Side-chain changes in a minibinder for a DUF302 domain-containing protein

The target is a DUF302 domain-containing protein, or possibly one domain of it: MDPFFIRDTPKSFEETSSALQEAVVDQDFGVLAVHDLGNTLRSKGLPFPEQCRIFEVCNPQQAAAVLSTTMALSLALPCRISVYTEAGQTRLGMIRPEAMLAGRSADPALKEVARAVESSTTAIIEAAAA

The starting design is an 86-residue minibinder: SRERYERFLRYIEELIDHLRRLFRERGNTEQLERVEKAARRYENGDRKDIEAAFNSLGAIAMGELGFTPEEKQRAKEIYKRGIRLL

The predicted pose of the binder on its target:
Amino acid sequence: MDPFFIRDTPKSFEETSSALQEAVVDQDFGVLAVHDLGNTLRSKGLPFPEQCRIFEVCNPQQAAAVLSTTMALSLALPCRISVYTEAGQTRLGMIRPEAMLAGRSADPALKEVARAVESSTTAIIEAAAA
Amino acid sequence: SRERYERFLRYIEELIDHLRRLFRERGNTEQLERVEKAARRYENGDRKDIEAAFNSLGAIAMGELGFTPEEKQRAKEIYKRGIRLL
């Protein structure tokens, strides 16, 4: 099973980044941080032709529910969604929350909340990609 | 453009004012301090700090359990209008 959830978009890199930030709040998530990794690498003198921007996004109620099963899951939070270019194509995606959180706690509530998080983050990605 | 960026800054100020008012009215000093920290970052920072402050304000609003649907929707609208100008 592929742990990555990726979508192509016909929008530009900047249009996709903007649409993603809108989709995040439409799902009651917040953007906690934005890392323009591509620009950072170029600013340090590395030849890096692609664009890559990483968005840390969080719904606090879902995060609290995840951490209530075991604090070790803080290693997997917050959710990260990347917007990037590759071979002339803008894409965005994530490691699926169900894949990242699976098997970290025996608490059955973990499976339930991981599904809810993945439902939200796939909706975010699909809305941003449309 | 400079005009678009100046309009973006007005949305940050609008979001600060919206959140500041709600938290003051409710005596929520903890969340009010988070808003004031973001406001100081906006006032004193470079463009990167200003954009981070705007995101922090949006995240504060989206995480607040005490907001009515209307109050949350207004914060969403301010945030989205600002993002469209970047």

All structures and outcomes described here come from computational prediction, and none has been confirmed by experiment.

The first trial makes the change L85S in helix 4 of the binder, where Leu85 has no steady contact with the target. The variant is predicted to bind more tightly than the starting design and becomes the reference, the design on which later changes are made and judged. Ser85 also stays clear of the target, so contacts do not explain the gain.

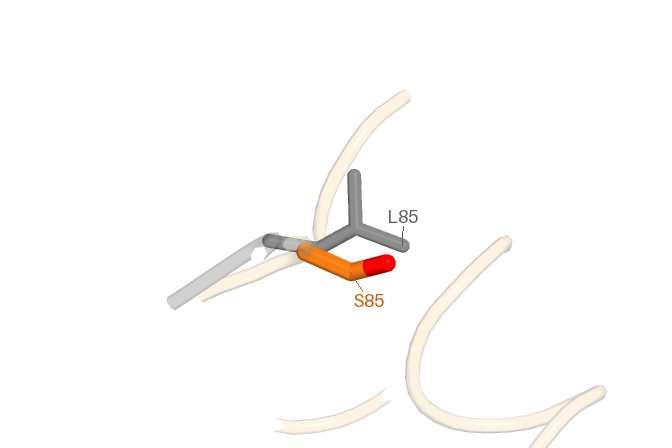
The binder's L85S change, with the old side chain gray and the new one orange; target residues, blue in close-ups, are too distant to appear here. Here and below, any dashes link polar atoms that lie close in one sampled model; the text counts only contacts that most of the models share.

Next comes T29P, replacing a threonine in helix 2 that lies off the interface. Predicted binding is essentially unchanged, and the reference keeps Thr29. The proline does not engage the target either, and the backbone here apparently tolerates its rigid ring.

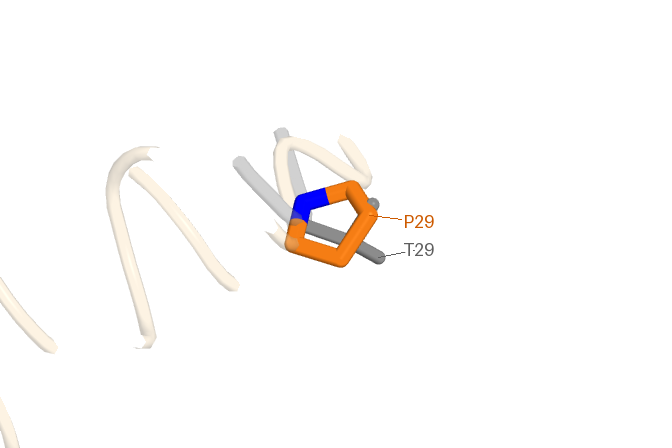
T29P, with no target residue near enough to draw.

The third trial pairs K48E with S56A in helix 3, where neither original residue has a lasting contact with the target. This design is predicted to bind more tightly, and both changes enter the reference. Glu48 and Ala56 add no contacts. Alanine may favor the helix, or the reversed charge may suit its surroundings in the binder, but neither change can be credited alone.

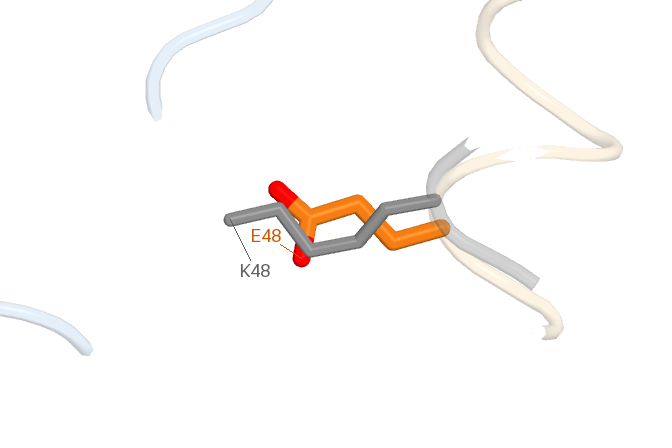
K48E, with no target residue within drawing range.

M62Y and R84K are tried together. The binder's Met62, in helix 3, rests against target Val25, Asp28 and Phe29, while its Arg84, in helix 4, forms a salt bridge with target Glu22. The pair is predicted to bind much more weakly and is dropped. The variant cannot be placed reliably on the target. A stiff aromatic ring may fit poorly where flexible methionine lay, and lysine may lack arginine's reach, though the two effects cannot be separated.

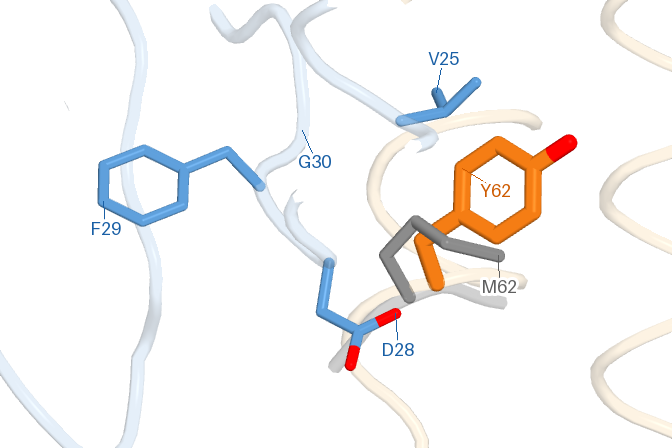
M62Y overlaid on the reference pose, beside target Val25, Asp28, Phe29 and Gly30.

In the fifth trial, A56G removes a binder methyl group that has no steady partner on the target. The variant is predicted to bind about as tightly as the reference, which retains Ala56. Gly56 only grazes target Val31. The methyl group therefore seems dispensable, although the earlier gain could still reflect either K48E or the removal of serine.

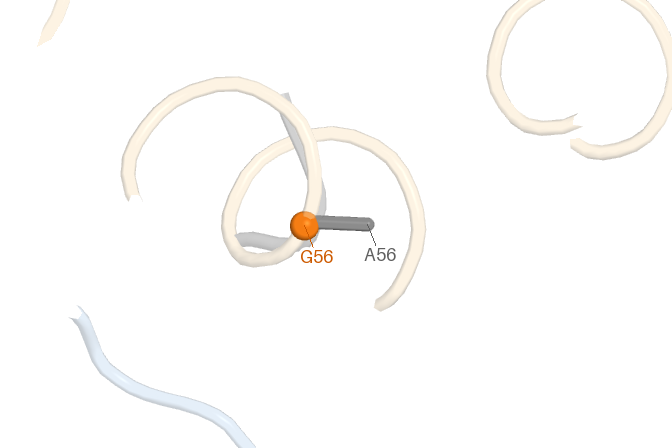
A56G, with no target residue close enough to be shown.

The sixth trial combines Y79L and I83E in helix 4. The binder's Tyr79 hydrogen-bonds to target Gln21 and lies against Gln21 and Val25, and its Ile83 covers target Ser18, Gln21 and Glu22. Predicted binding is far weaker, so the reference stands. No dependable bound arrangement emerges. Leucine lacks tyrosine's hydrogen-bonding hydroxyl, and glutamate would bring negative charge beside target Glu22, so either change could be responsible.

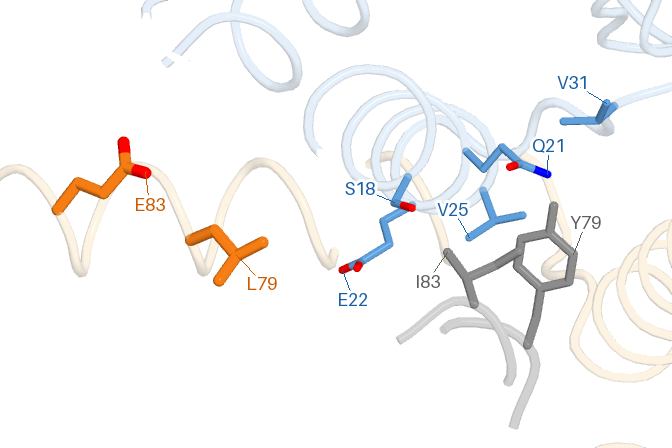
Y79L and I83E overlaid on the reference pose, with target Ser18, Gln21, Glu22, Val25 and Val31.

K76L and K80A replace two lysines of helix 4. Lys76 touches target Val25 and forms a salt bridge with Asp28, while Lys80 lies along target Glu22, Val25 and Asp26 and pairs with the charge of Asp26. The variant is predicted to bind much more weakly and is set aside. Its position on the target is uncertain. Neither replacement can form a salt bridge, which suggests that this acidic stretch needs at least one of the lysines.

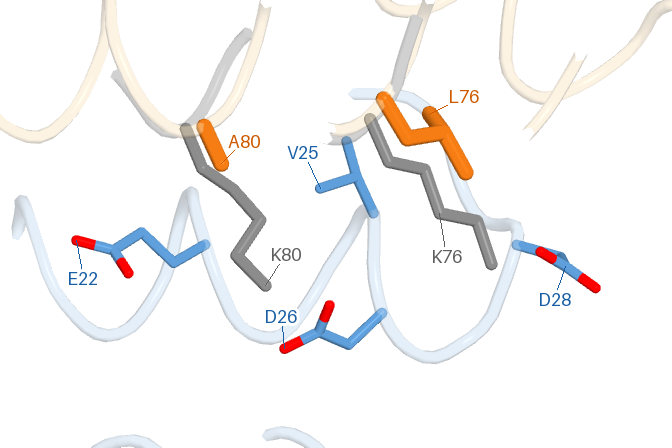
K76L and K80A overlaid on the reference pose, with target Glu22, Val25, Asp26 and Asp28.

The eighth trial, A59Y, alters a helix 3 alanine that sits against target Gly30. The design is predicted to bind more weakly, and Ala59 stays. Tyr59 reaches target Gly30, Leu32, Cys58 and Pro60, while the binder's Asn55 loses a hydrogen bond to target Gln21. Alanine opposite glycine allows a close approach, and the ring may disturb that fit even as it touches more of the target.

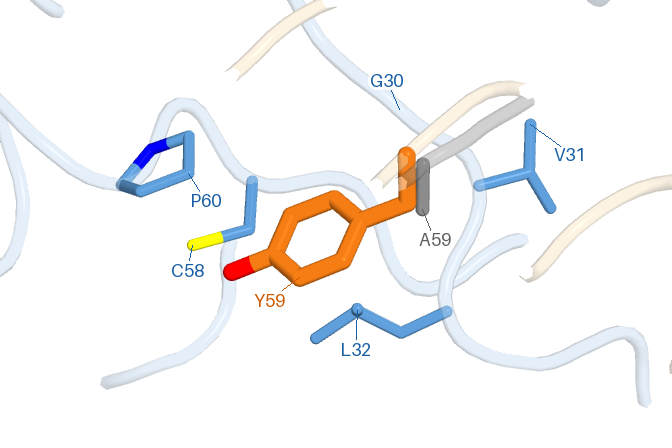
A59Y among target Gly30, Val31, Leu32, Cys58 and Pro60.

G63D and Y79W follow. The binder's Gly63, in helix 3, just brushes target Pro60, and its Tyr79 meets target Gln21 and Val25. Much weaker binding is predicted, and neither change is kept. Asp63 still only brushes Pro60, while Trp79 keeps the packing but loses the hydrogen bond to Gln21. The binder's Asn55, Ala59 and Lys80 also lose interactions with target Gln21, Gly30 and Asp26, respectively. The larger ring, the added charge or both may shift the binder.

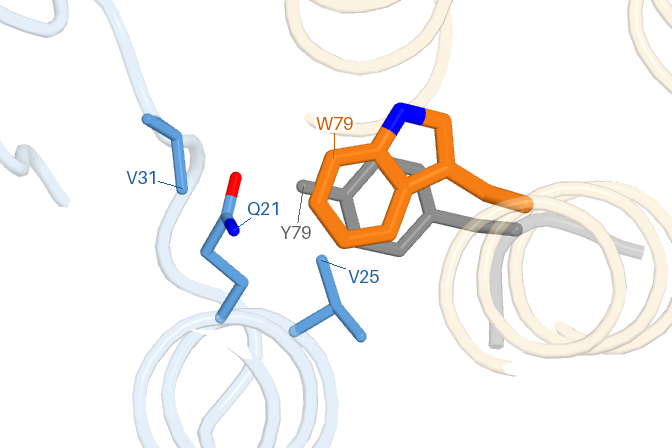
Y79W beside target Gln21, Val25 and Val31.

The tenth trial joins A59S, at the alanine facing target Gly30, with K80N, at the lysine bridging to target Asp26. The result is predicted to bind far more weakly and is discarded. Ser59 hydrogen-bonds to the backbone of target Val31, and Asn80 touches target Glu22 and hydrogen-bonds to Asp26. The binder's Lys76 gains a bond to that aspartate's backbone, while its Tyr79 loses packing against target Gln21. The new hydrogen bonds may not repay the lost salt bridge, though the serine could share the blame.

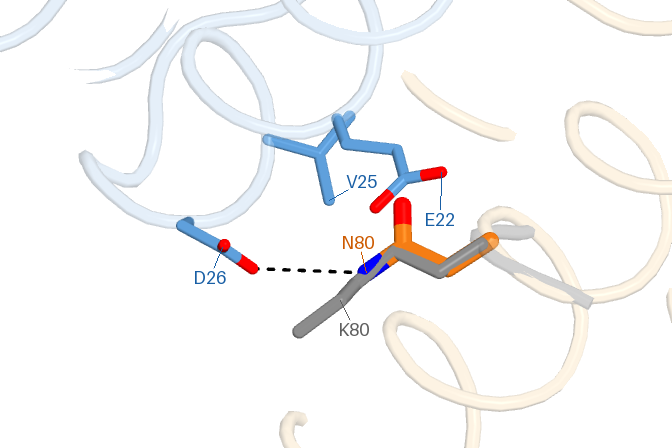
K80N beside target Glu22, Val25 and Asp26.

N55E changes a helix 3 asparagine that hydrogen-bonds to target Gln21 and rests on Val31. The variant is predicted to bind much more weakly, leaving the reference as it is. Glu55 keeps both interactions, but others move. The binder's Met62 gains contact with target Gly30 as its Ala59 loses it, its Tyr79 loses the hydrogen bond to target Gln21, and its Lys80 loses packing against target Asp26. Negative charge near an acidic surface may unsettle the wider interface.

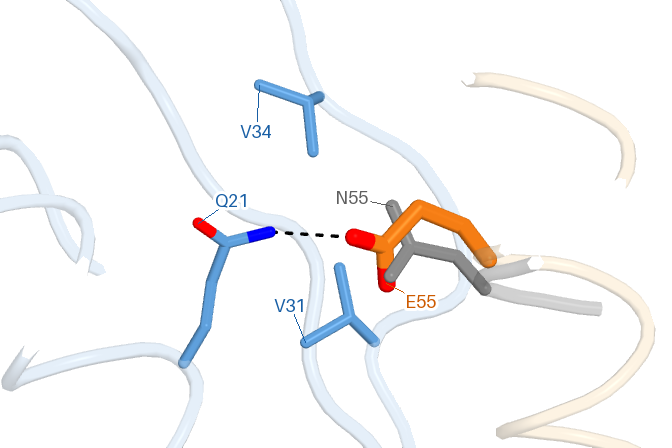
N55E with target Gln21, Val31 and Val34.

The twelfth trial makes the single change K76Y, at the lysine that touches target Val25 and pairs with Asp28. Predicted binding falls sharply, and Lys76 is retained. The variant has no well-defined placement on the target. Tyrosine could offer packing but carries no positive charge, so the missing salt bridge is a likely cause, perhaps along with the ring's bulk.

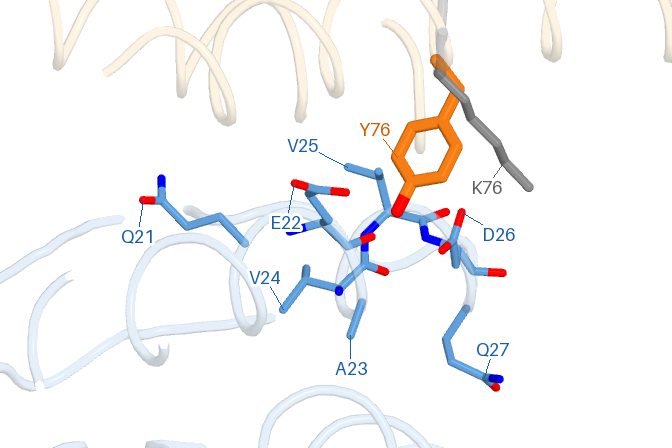
K76Y overlaid on the reference pose, with target residues Gln21 through Gln27.

G58A adds a methyl group in helix 3, where Gly58 makes no regular contact with the target. This variant is predicted to bind more tightly and becomes the reference. Ala58 lightly touches target Val25, while the binder's Asn55 gives up its hydrogen bond to target Gln21 and its Ile83 leaves target Glu22. Those interactions thus appear optional. Alanine may steady the helix and fill a little space beside the nonpolar valine.

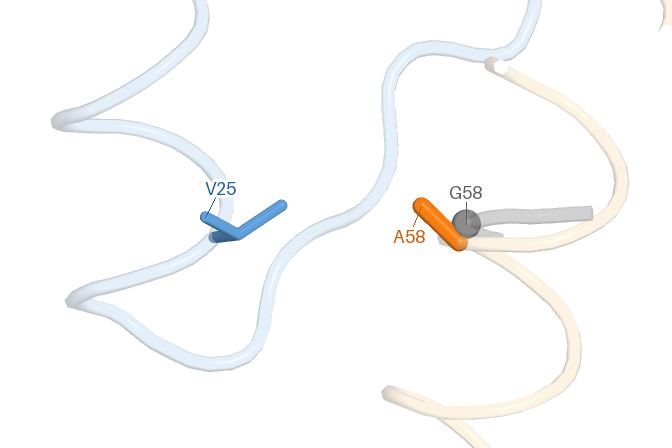
G58A next to target Val25.

K80M replaces the lysine that now lies against target Glu22 and Val25 and bridges to Asp26. The design is predicted to bind far more weakly and is not carried forward. Met80 touches target Glu22 and Asp26 without a salt bridge. The binder's Lys76 gains a hydrogen bond to the backbone of target Asp26 and its Ile83 regains target Glu22, but its Gly63 loses a backbone hydrogen bond to target Gln61. Methionine is close to lysine in length, which points to charge as the feature missing from every replacement here.

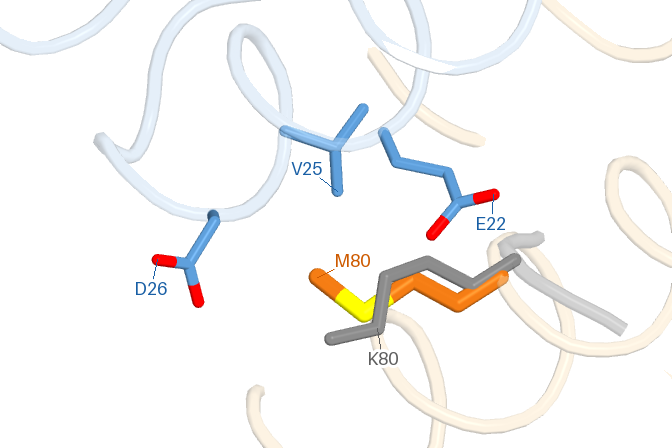
K80M beside target Glu22, Val25 and Asp26.

The fifteenth trial, I83A, shortens the helix 4 side chain that covers target Ser18 and Gln21. Binding is predicted to be much weaker, so Ile83 remains. Ala83 still touches Gln21 and makes a backbone hydrogen bond to Ser18. That bond probably cannot replace the surface buried by isoleucine, and a need for nonpolar bulk would also fit the earlier variant containing I83E.

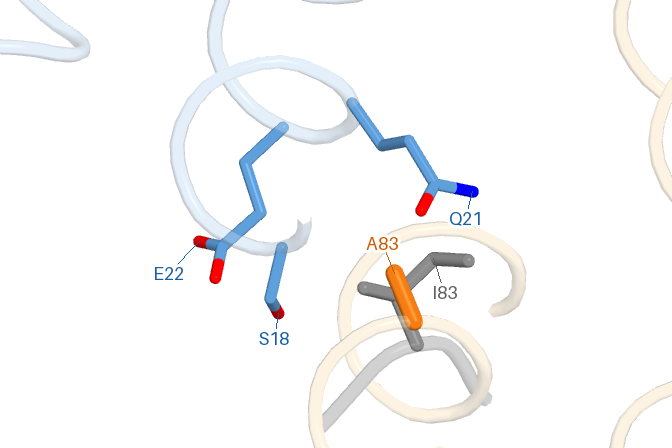
I83A with target Ser18, Gln21 and Glu22.

N55S alters the binder asparagine that, in the current reference, rests on target Val31 alone. The variant is predicted to bind much more weakly and is dropped. Ser55 makes only glancing contact with target Gln21 and Val31, and the binder's Ile83 loses its packing against Gln21. Taken with N55E, this suggests that the site prefers a neutral side chain long enough to reach the valine.

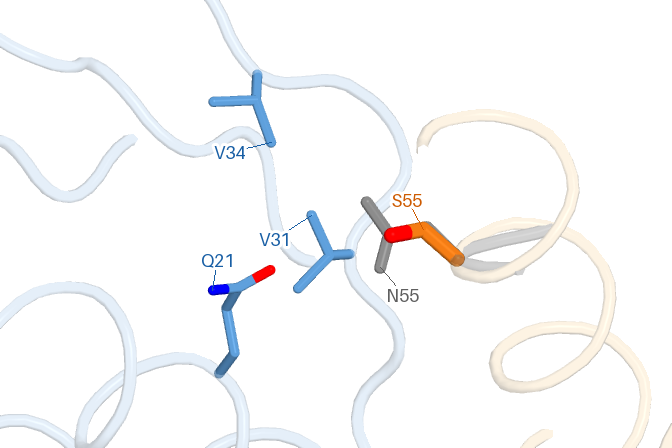
N55S with target Gln21, Val31 and Val34.

K76E reverses the charge of the binder lysine that meets target Val25 and Asp28. The prediction is for far weaker binding, and the reference is unchanged. No trustworthy arrangement of the complex is found. Glutamate would be expected to repel Asp28, and the loss of positive charge is common to all the replacements tried at this position.

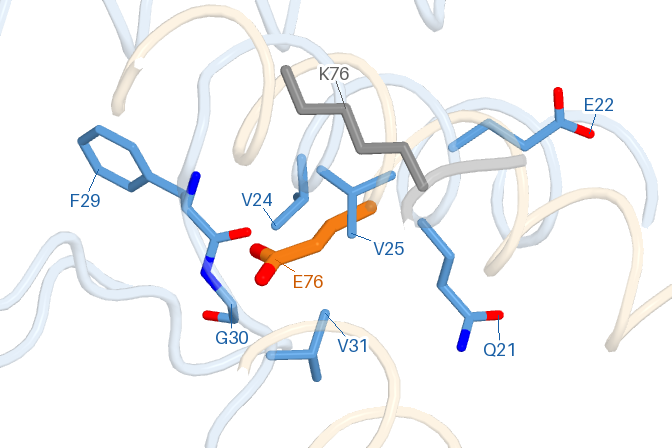
K76E overlaid on the reference pose, with target residues including Gln21, Glu22, Val25 and Phe29.

K72I replaces a helix 4 lysine that only skims target Asp28. This design is predicted to bind much more weakly, and Lys72 is kept. The variant's placement is unresolved, and so slight an original contact does not explain the loss. The lysine may attract the acidic surface from a distance, or branched isoleucine may suit the helix poorly.

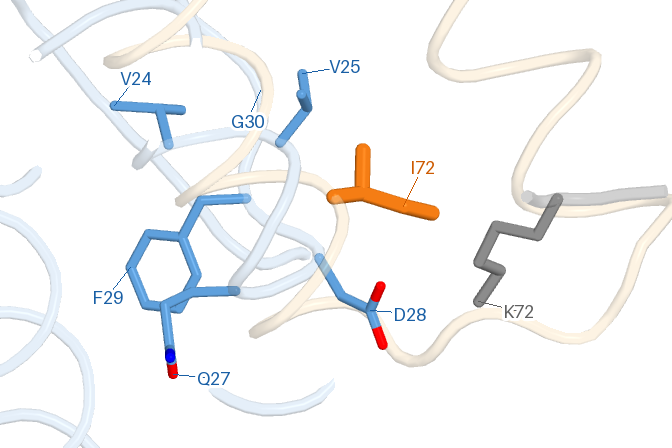
K72I overlaid on the reference pose, with target residues including Val25, Gln27, Asp28 and Phe29.

The best design overall carries K48E, S56A, G58A and L85S, has a confidently modelled interface, and is predicted to bind much more tightly than the start. Its sequence is: SRERYERFLRYIEELIDHLRRLFRERGNTEQLERVEKAARRYENGDREDIEAAFNALAAIAMGELGFTPEEKQRAKEIYKRGIRSL

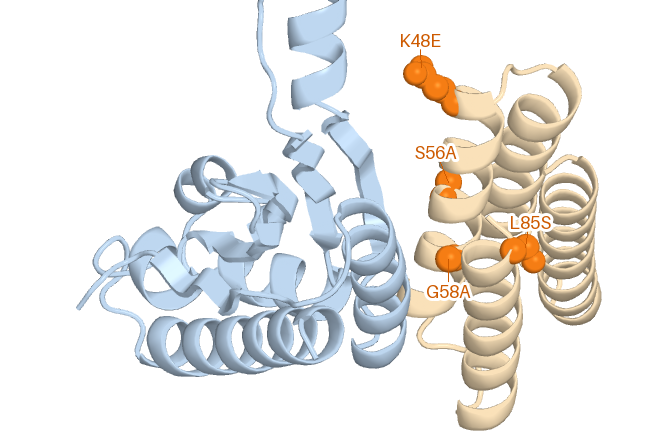
The final complex, with the target pale blue, the binder pale orange and the side chains changed by K48E, S56A, G58A and L85S as orange spheres.

The predictions favor a binder that meets this target's acidic residues with positive charge. The binder's Lys76, Lys80 and Arg84 pair with target Asp28, Asp26 and Glu22, respectively, and its nearby Lys72 is also worth keeping. Alongside these charges, they favor flexible Met62 against target Val25 and Phe29, Tyr79 with its hydrogen bond to target Gln21, bulky nonpolar Ile83 over target Ser18 and Gln21, and neutral Asn55 on target Val31. The case for Met62, Tyr79 and Arg84 is less direct, since each is changed only in a pair. The binder's Gly63 and Leu65 complete the interface at target Gln61.

Alanine is the favored residue among those tried at binder positions 58 and 59. The predictions disfavor removing the lysines that face the target, adding acidic or larger aromatic side chains to the interface, and shortening the residues that pack there. They reward leaving those side chains intact and making modest changes at the edge of the interface or away from it.